Substitutions in a designed minibinder against an antibiotic biosynthesis monooxygenase from Thermodesulfobacteriota

The target sequence, which may be one domain of a larger protein, is: MILNEGGIMIVLTATMKAKEGSGNDLENIIKGTAPKFLKDPGCMDYKVHRRMDNADLFFFYEKYEDHDALAYHAATPHFKEMFAAMKPLLDGKAEILMYKEI
The starting minibinder, 69 residues long, is: MRRAFRRLLEAAKEAARELGEEAADEAEETGERIYEATKERGLDDSSYFEALYRFYVDIQFDVFEYLNQ

A model of the two together, with the target as the first chain:
């Protein structure tokens, strides 16, 4: 009803694949870092999921107040630190999609 | 939106600069190419932002590989 006042909320989804057998290590890194993202100004939601039938597959659901909030999040030191910690465990690049919330 | 674009492009340039000043220049040129391609296709600013964000994440992967050689 009034969700469009002042800006467009942005939903970001990411899919990541851990190297075979590295899913638990990747989960530990994410659990150690994700609470910091919820404190980023304008971060409305940050949830990470592990696929039931393939424990190396991860799905991120993130929601931000607007594009400025998402850009702020991406430029934080803890964003950079999480990527540095995750990269040795990842099989390929993250698949990232963005949606305007309706 | 303009502030968001600049912040993200600067973050990409700074990440690429860990590979050298030439890489930072290439990151800026790439951001410009993404903008032109998005505009040429008639896509809105959100589409440019999404493409730039993906590019920034790709740089983070590339920088990590270099640092771990």
């Amino acid at each position: 009803m009034i969700l469009n006042e002042g800006g467009i909320m942005i939903v970001l989804t990411a899919t990541m694949k851990a190297k075979e057998g590295s899913g638990n290590d990747l989960e530990n890194i994410i659990k150690g870092t994700a609470p910091k993202f919820l404190k980023d100004p304008g971060c409305m939601d940050y949830k990470v999921h592990r696929r039931m039938d393939n424990a190396d597959l991860f799905f991120f659901y993130e929601k931000y107040e607007d594009h400025d909030a998402l850009a702020y999040h991406a430029a934080t030191p803890h964003f950079k630190e999480m990527f540095a910690a995750m990269k040795p465990l990842l099989d390929g690049k993250a698949e990232i999609l963005m949606y305007k919330e309706i | 939106m303009r502030r968001a674009f600049r912040r993200l492009l600067e973050a990409a340039k700074e990440a690429a600069r860990e590979l050298g000043e030439e890489a930072a220049d290439e990151a800026e040129e790439t951001g410009e190419r993404i903008y032109e391609a998005t505009k040429e296709r008639g896509l809105d600013d959100s589409s440019y932002f999404e493409a730039l964000y993906r590019f920034y994440v790709d740089i983070q992967f590339d920088v990590f590989e270099y640092l771990n050689q």

The changes in binding reported here are predictions, not measurements, and the structures are computed models too. The modelled site on the target combines a helical face (H67 to A75, then F79 to P88), strand residues L12, I96, L97, M98 and K100, and loop residues around L90 to A94. It is greasy in the middle, around L70, A74, I96 and M98, and charged at its edges, where D68 is acidic and K80, K87, K93 and K100 are basic.

The binder meets this site with helix 1 and helix 3. On helix 1, the binder's R3 forms a salt bridge with the target's D68, A4 lies against H67 and D68, and R7 covers A71, Y72 and A75. On helix 3, F49 and Y53 fill the greasy center, Y56 hydrogen-bonds to the backbone of A74, D58 pairs with K93, and F61 and F64 reach the K87 region. Each variant below is compared with the working design, the best binder so far, which at first is the starting sequence.

1. The variant carrying F61L and E65N is predicted to keep its affinity, so the working design stays as it is. Both positions lie on helix 3. The binder's F61 rests against the target's F83, K87, L90 and K93; L61 keeps all but K93. E65 only grazes K87, and N65 makes no steady contact. F64 also lets go of K87 and P88, while V63 newly touches K93 and E14 pairs with K80. Leucine is still greasy enough to cover F83 and L90, which probably helps to explain the small net effect.

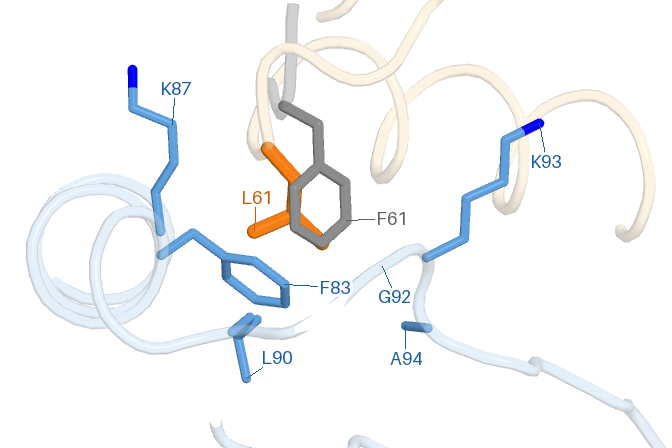
Close-up of F61L, with the old side chain in gray, the new one in orange and the target's residues, including F83, K87, L90 and K93, in blue. Each close-up shows one of several predicted models, with close polar atoms joined by dashes; some don't hold up in repeat predictions, and the text doesn't count them.

2. Binding of the binder to the target, given A4L and F61L, is predicted to drop, and the working design is kept. A4 sits on helix 1 against the target's H67 and D68, and its backbone hydrogen-bonds to D68. L4 still touches both residues, but that hydrogen bond is gone. Nearby, M1 loses H67, and R7 loses A71 and Y72. L61 again covers F83, K87 and L90. Since F61L also appears in the previous, roughly neutral variant, A4L is the likelier source of the loss, perhaps because leucine is too bulky for this close contact.

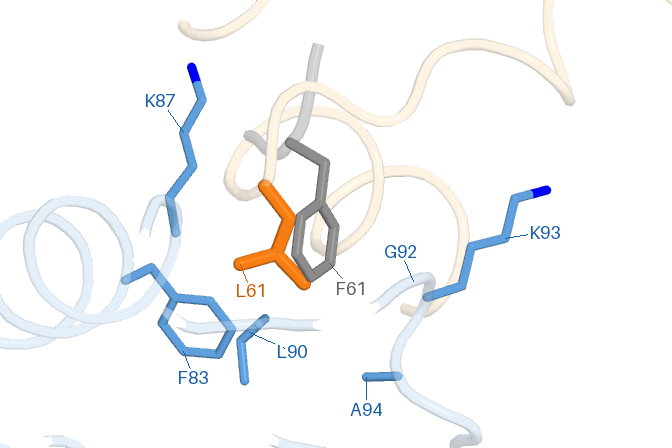
Close-up of F61L in the variant that also carries A4L, with the target's F83, K87, L90 and K93.

3. With S46E and F61Y, binding comes out much stronger than for the working design, by prediction, and both substitutions are carried forward. S46, at the start of helix 3, hydrogen-bonds to the target's H67; E46 instead lies against H67 and K100 and forms a salt bridge with K100. Y61 keeps F83, K87 and K93, gives up L90, and hydrogen-bonds to the backbone of A94. R7 now pairs with D68, while D44 releases K100. An acid facing a lysine and a hydroxyl added to an aromatic ring both plausibly suit this site, but the pair is not separated here.

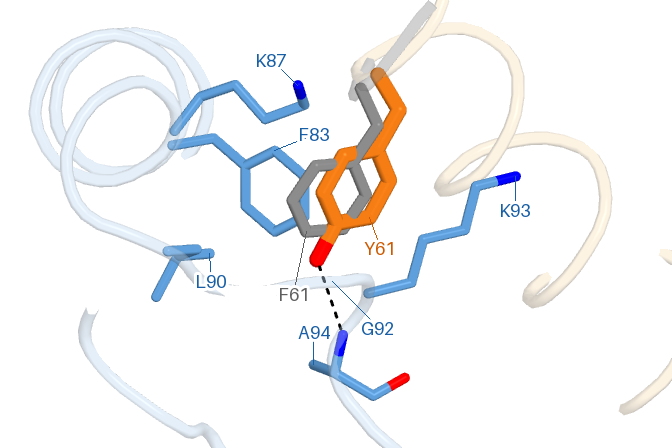
Close-up of F61Y, with the target's F83, K87, K93 and A94.

4. After R54S and Y56F, the predicted affinity for the target is lower, and neither substitution is kept. Both residues are on helix 3. In the working design R54 makes only slight contact with the target's I96, and S54 makes none that lasts. F56 still covers A74 and F79, as Y56 does, but without the hydroxyl it can no longer hydrogen-bond to the backbone of A74. Y53 also loses A74, and V57 loses F83. The missing hydrogen bond is a reasonable suspect, though R54S may contribute.

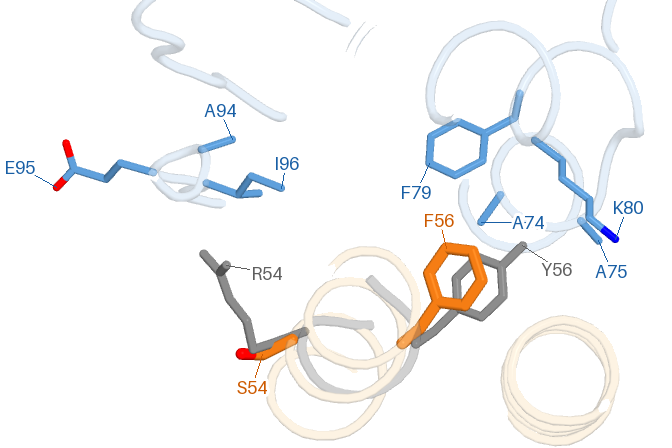
Close-up of R54S and Y56F, with the target's A74, F79 and I96.

5. The variant with F49I and D58E is likely to bind the target far less avidly than the working design, which therefore stands. The binder's F49, on helix 3, spans the target's H67, L70, A71 and M98; I49 reaches only H67. E58 keeps the salt bridge that D58 makes with K93. R7 loses its salt bridge with D68, although D44 regains one with K100. The smaller, non-aromatic isoleucine probably leaves the greasy center poorly covered, while the retained charge pair makes D58E a less obvious cause.

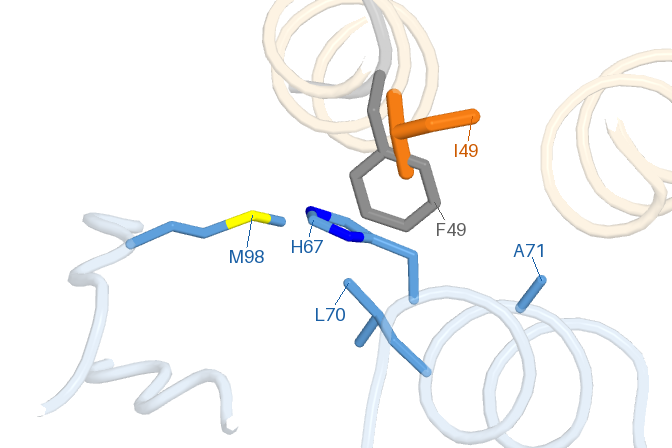
Close-up of F49I, with the target's H67, L70, A71 and M98.

6. The variant of the binder with M1I and F5Q is predicted to lose affinity, and the working design is unchanged. M1 lies in the loop before helix 1 and touches the target's H67; I1 does the same. F5, on helix 1, has no steady contact with the target, and nor does Q5. Elsewhere, the backbone of A4 gains a hydrogen bond to D68, but R7 loses its salt bridge with that residue. The contacts at the two substituted positions do not explain the result.

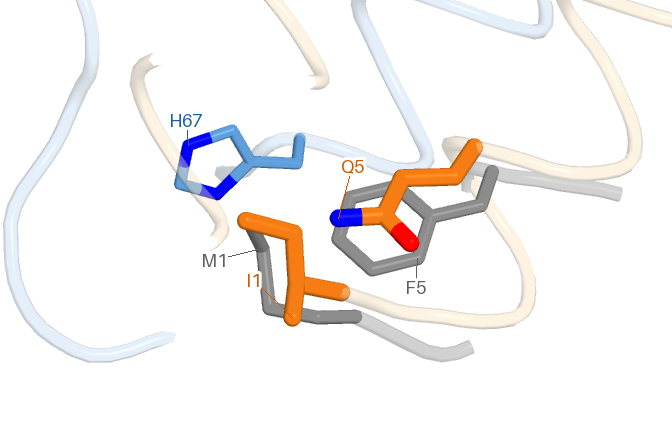
Close-up of M1I and F5Q, with the target's H67.

7. Binding of the binder to the target, given F64E and E65D, is predicted to rise, and both substitutions enter the working design. These neighbors lie near the end of helix 3. F64 touches the target's K87 and P88; E64 leaves P88 but meets F83, A84 and K87. E65 makes no steady contact, whereas D65 forms a salt bridge with K87. The one recorded loss is V57 against F83. Acidic side chains plausibly suit the positive charge of K87, though the two substitutions are not tested apart.

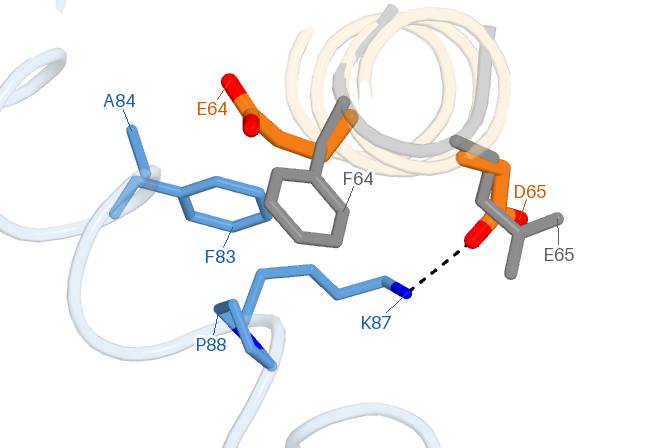
Close-up of F64E and E65D, with the target's F83, A84, K87 and P88.

8. With M1I and A11L, binding comes out much weaker than for the working design, by prediction, and both are dropped. I1 keeps the contact of M1 with the target's H67. A11 faces A75 from helix 1, and L11 touches both A74 and A75. That local gain comes with losses along the same helix: R3 no longer rests against D68, and R7 loses both its salt bridge with D68 and its contact with Y72. The larger side chain may be crowding helix 1 where it runs close to the target.

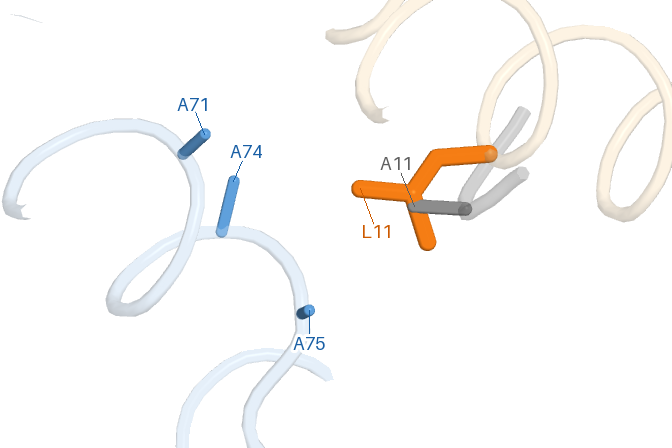
Close-up of A11L, with the target's A71, A74 and A75.

9. After F49R and E50L, the predicted affinity for the target is much lower, and the working design is retained. In that design F49 covers the target's H67, L70, A71 and M98, while its neighbor E50 touches M98. The model does not settle on a reliable placement for the variant, so no new contacts can be described. A charged arginine in place of phenylalanine is a poor match for the greasy center and is a likely contributor, but E50L cannot be excluded.

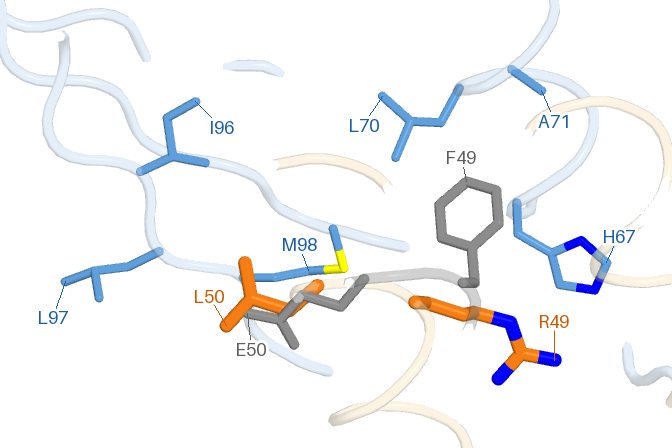
Close-up of F49R and E50L, with the target's H67, L70, A71 and M98.

10. The variant with R54M and Y56I is likely to bind the target less avidly than the working design, and neither change is adopted. R54 now hydrogen-bonds to the backbone of the target's I96; M54 lies against I96 without that bond. Y56 hydrogen-bonds to the backbone of A74 and covers A74 and F79, whereas I56 only skims those two residues. E46 gains a hydrogen bond to H67, but F49 loses A71 and Y53 loses I96. The loss of two polar links probably matters, though their shares are unknown.

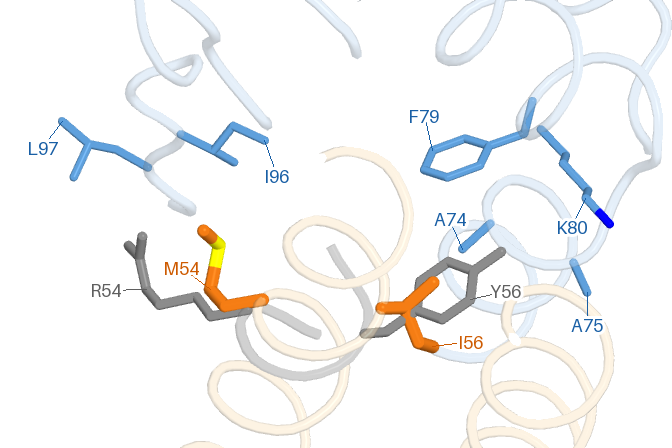
Close-up of R54M and Y56I, with the target's A74, F79 and I96.

11. The variant of the binder with R7Q and D44S is predicted to lose affinity, and the working design remains in place. R7, on helix 1, pairs with the target's D68 and covers A71 and Y72; Q7 retains only A71. D44 lies in the loop before helix 3 and has no steady contact, and S44 has none either. The backbone of A4 gains a hydrogen bond to D68, while L8 leaves A71. The thinner contact at position 7 may account for part of the drop.

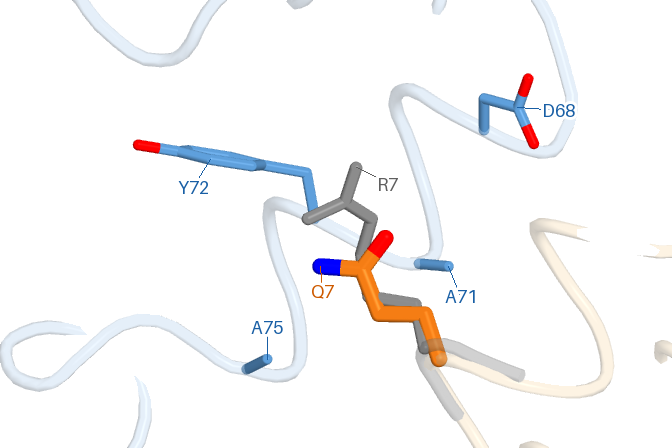
Close-up of R7Q in the variant that also carries D44S, with the target's D68, A71 and Y72.

12. Binding of the binder to the target, given R3Y and E50W, is predicted to drop sharply, and both substitutions are left out. R3, on helix 1, lies against the target's D68 and forms a salt bridge with it; the uncharged Y3 has only a marginal contact there. W50 extends the M98 contact of E50 to include I96. Even so, R7 also loses its salt bridge with D68, F49 loses A71 and Y53 loses I96. Leaving the acidic D68 without a positive partner is a plausible cause, but W50 may disturb its surroundings too.

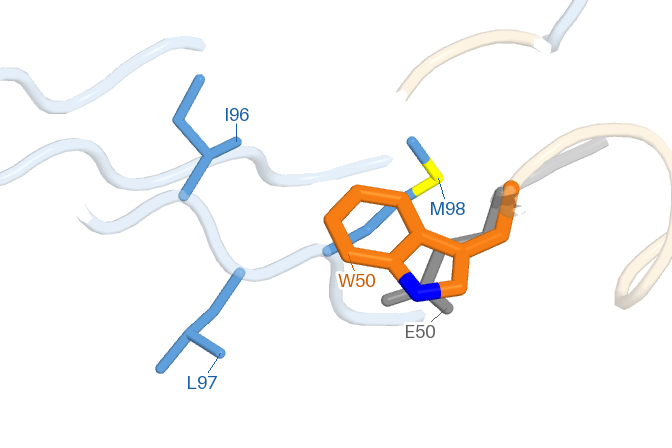
Close-up of E50W, with the target's I96 and M98.

13. With E46Q and Y53K, binding comes out much weaker than for the working design, by prediction, so the working design holds. E46 pairs with the target's K100, even though the target's acidic E5 is also close. Y53 sits deep in the greasy center, against L12, L70, A74, I96 and M98. The variant has no dependable modelled placement, which leaves its contacts unknown. Lysine's charge is ill suited to the surroundings of Y53, and glutamine cannot form a salt bridge with K100; either may contribute.

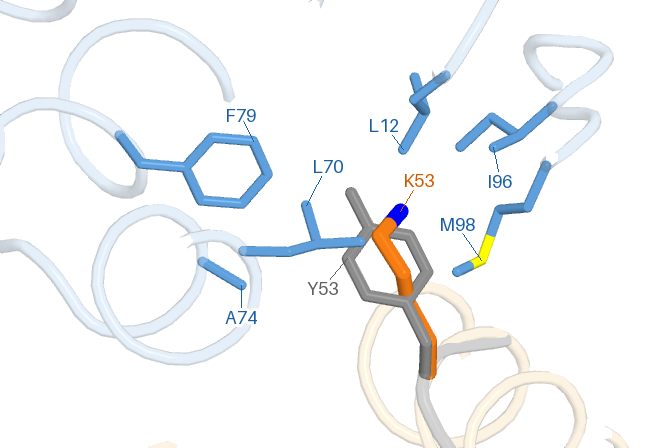
Close-up of Y53K, with the target's L12, L70, A74, I96 and M98.

14. After A4S and N68Y, the predicted affinity for the target is much lower, and the working design is not altered. S4 touches the target's H67 and D68, just as A4 does. N68, near the binder's C-terminus, has no steady contact, and Y68 makes none. Y61 gains L90 and a backbone hydrogen bond to K87, while M1 loses H67 and E64 loses F83. These shifts are modest, and the contacts do not explain so large a drop.

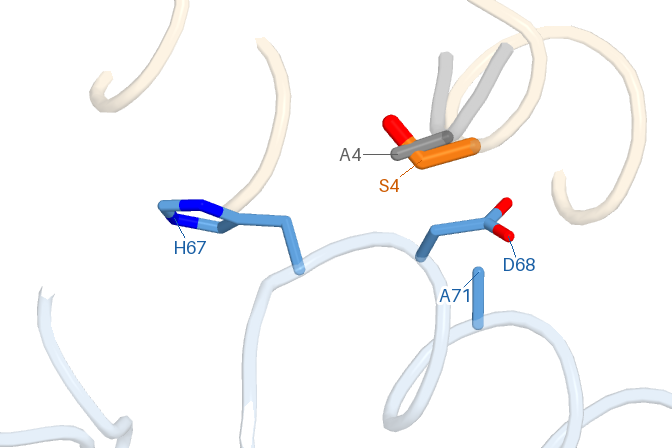
Close-up of A4S, with the target's H67, D68 and A71.

15. The variant with R7Q and Q60L is likely to bind the target more avidly than the working design, and both substitutions are carried forward. Q7 gives up the salt bridge of R7 with the target's D68, but it covers A71, Y72 and A75 and hydrogen-bonds to the backbone of Y72. On helix 3, Q60 touches F83, and L60 touches both F79 and F83. The backbone of A4 gains a hydrogen bond to D68, while Y56 loses F79. Greasy leucine plausibly suits the two phenylalanines, but the gain cannot be divided between the substitutions.

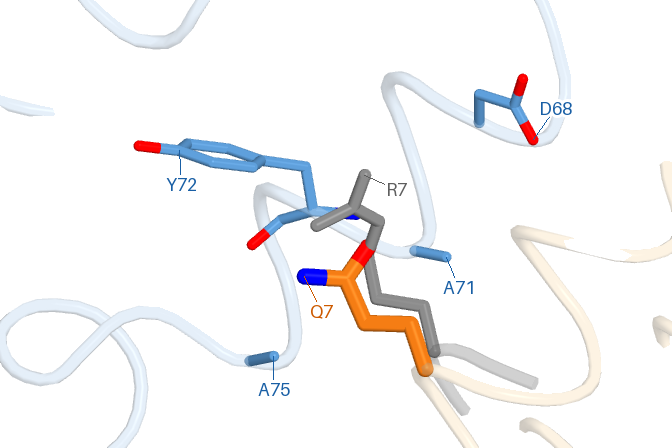
Close-up of R7Q in the variant that also carries Q60L, with the target's D68, A71, Y72 and A75.

16. The variant of the binder with M1I and E64Y is predicted to lose affinity, and the working design is kept. I1 holds the same H67 contact as M1. E64 meets the target's F83, A84 and K87; Y64 exchanges F83 for P88 and keeps the other two. Y56 also regains F79. The loss of a negative charge beside K87 offers one possible reason, although M1I may share responsibility.

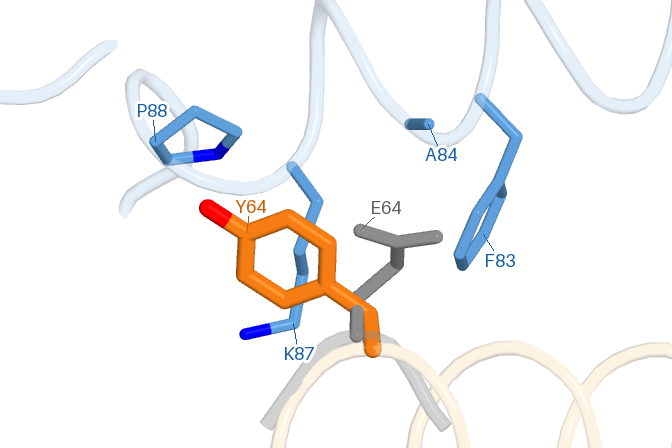
Close-up of E64Y, with the target's F83, A84, K87 and P88.

17. Binding of the binder to the target, given A11H and L60N, is predicted to drop sharply, and neither substitution is retained. H11 still touches the target's A75 and adds a hydrogen bond to the backbone of A71. N60 keeps F83 but loses F79. D44 pairs with K100 again, yet M1 loses H67, R3 loses its close packing against D68, and Q7 loses A71. A bulkier residue at position 11 and a polar one facing the phenylalanines are both plausible causes.

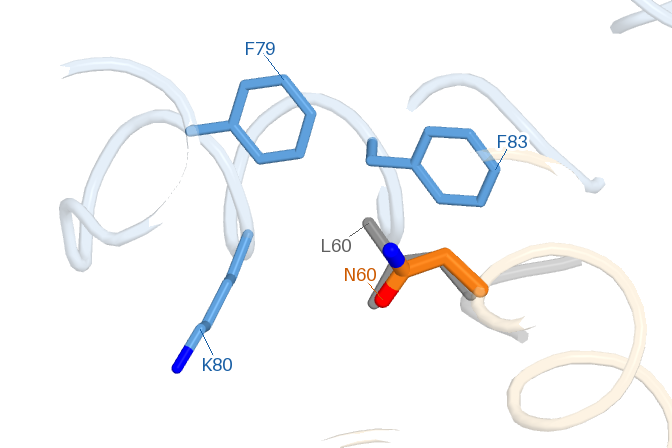
Close-up of L60N, with the target's F79 and F83.

18. With R3I and A11V, binding comes out much weaker than for the working design, by prediction, and the working design stands. I3 has no charge to offer the target's D68, and only a faint contact remains where R3 forms a salt bridge. V11 touches A75, as A11 does, and Y56 gains F79. The lost charge pair is a likely factor, with the extra bulk at position 11 a possible second.

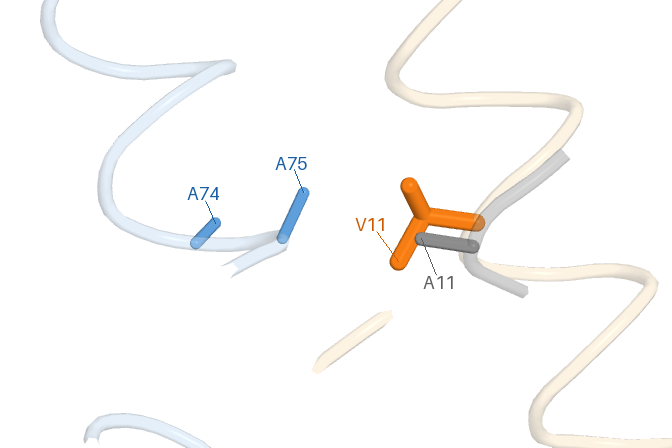
Close-up of A11V, with the target's A74 and A75.

19. After L8W and E14Y, the predicted affinity for the target is much lower, and the working design is unchanged. L8, on helix 1, touches the target's A71; W8 spreads over L70, A71 and A74. E14 has no steady contact, and Y14 only brushes K80. Meanwhile F49 loses L70 and M98, and Q7 loses A75. The large tryptophan may be taking space that F49 needs, so its added contacts come at a cost.

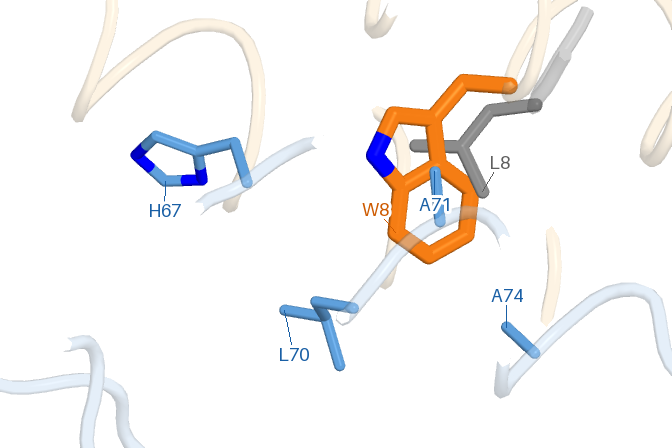
Close-up of L8W, with the target's H67, L70, A71 and A74.

The best design overall is the variant with R7Q and Q60L, which also carries S46E, F61Y, F64E and E65D. Its predicted binding is much stronger than that of the starting binder, and its modelled interface is confident.

The final binder sequence is: MRRAFRQLLEAAKEAARELGEEAADEAEETGERIYEATKERGLDDESYFEALYRFYVDILYDVEDYLNQ

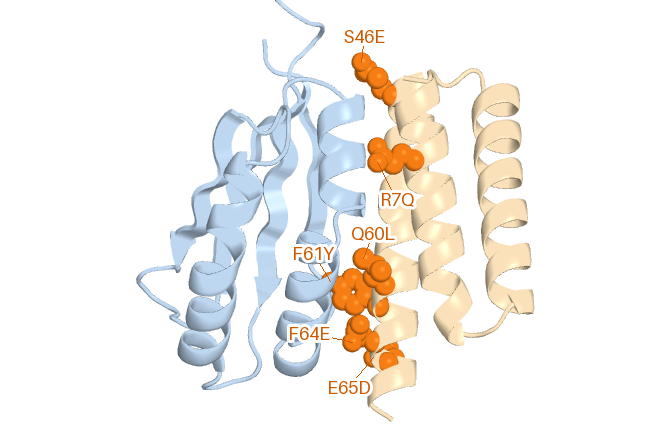
The whole final complex, with the target in pale blue, the binder in pale orange and the side chains that differ from the start as orange spheres.

What this target wants from a binder, as far as the predictions show, is a greasy center framed by well-placed charges. At the center, they favor aromatic residues at binder positions 49 and 53, against L70, I96 and M98. Isoleucine or arginine at 49 and lysine at 53 all occur in much weaker variants. Tyrosine is favored at 56, where it reaches the backbone of A74; phenylalanine and isoleucine do worse, though always alongside a change at R54.

Around the rim, charge should oppose charge. Arginine at 3 suits D68, and both uncharged replacements appear in much weaker variants. Acids suit the lysines: E46 for K100, D58 for K93, and E64 and D65 for K87. Y61 combines aromatic contact with a hydrogen bond to the backbone of A94, and leucine at 60 suits F79 and F83. The evidence for 46, 60, 61, 64 and 65 comes from paired substitutions, so their separate contributions remain uncertain. Glutamine at 7 depends on its company, as it appears in one weaker variant and in the best one.

Where helix 1 runs close to the target, the predictions favor small or unchanged side chains. Leucine, histidine and valine at 11 all accompany large losses, as does tryptophan at 8, and both replacements of A4 appear in weaker variants. M1I accompanies a loss each time it appears, but never alone. The main things to avoid are charge in the greasy center, bulk along helix 1, and the removal of charges that face D68 or the lysines. Extra contacts alone are a poor guide, since several weaker variants gain them.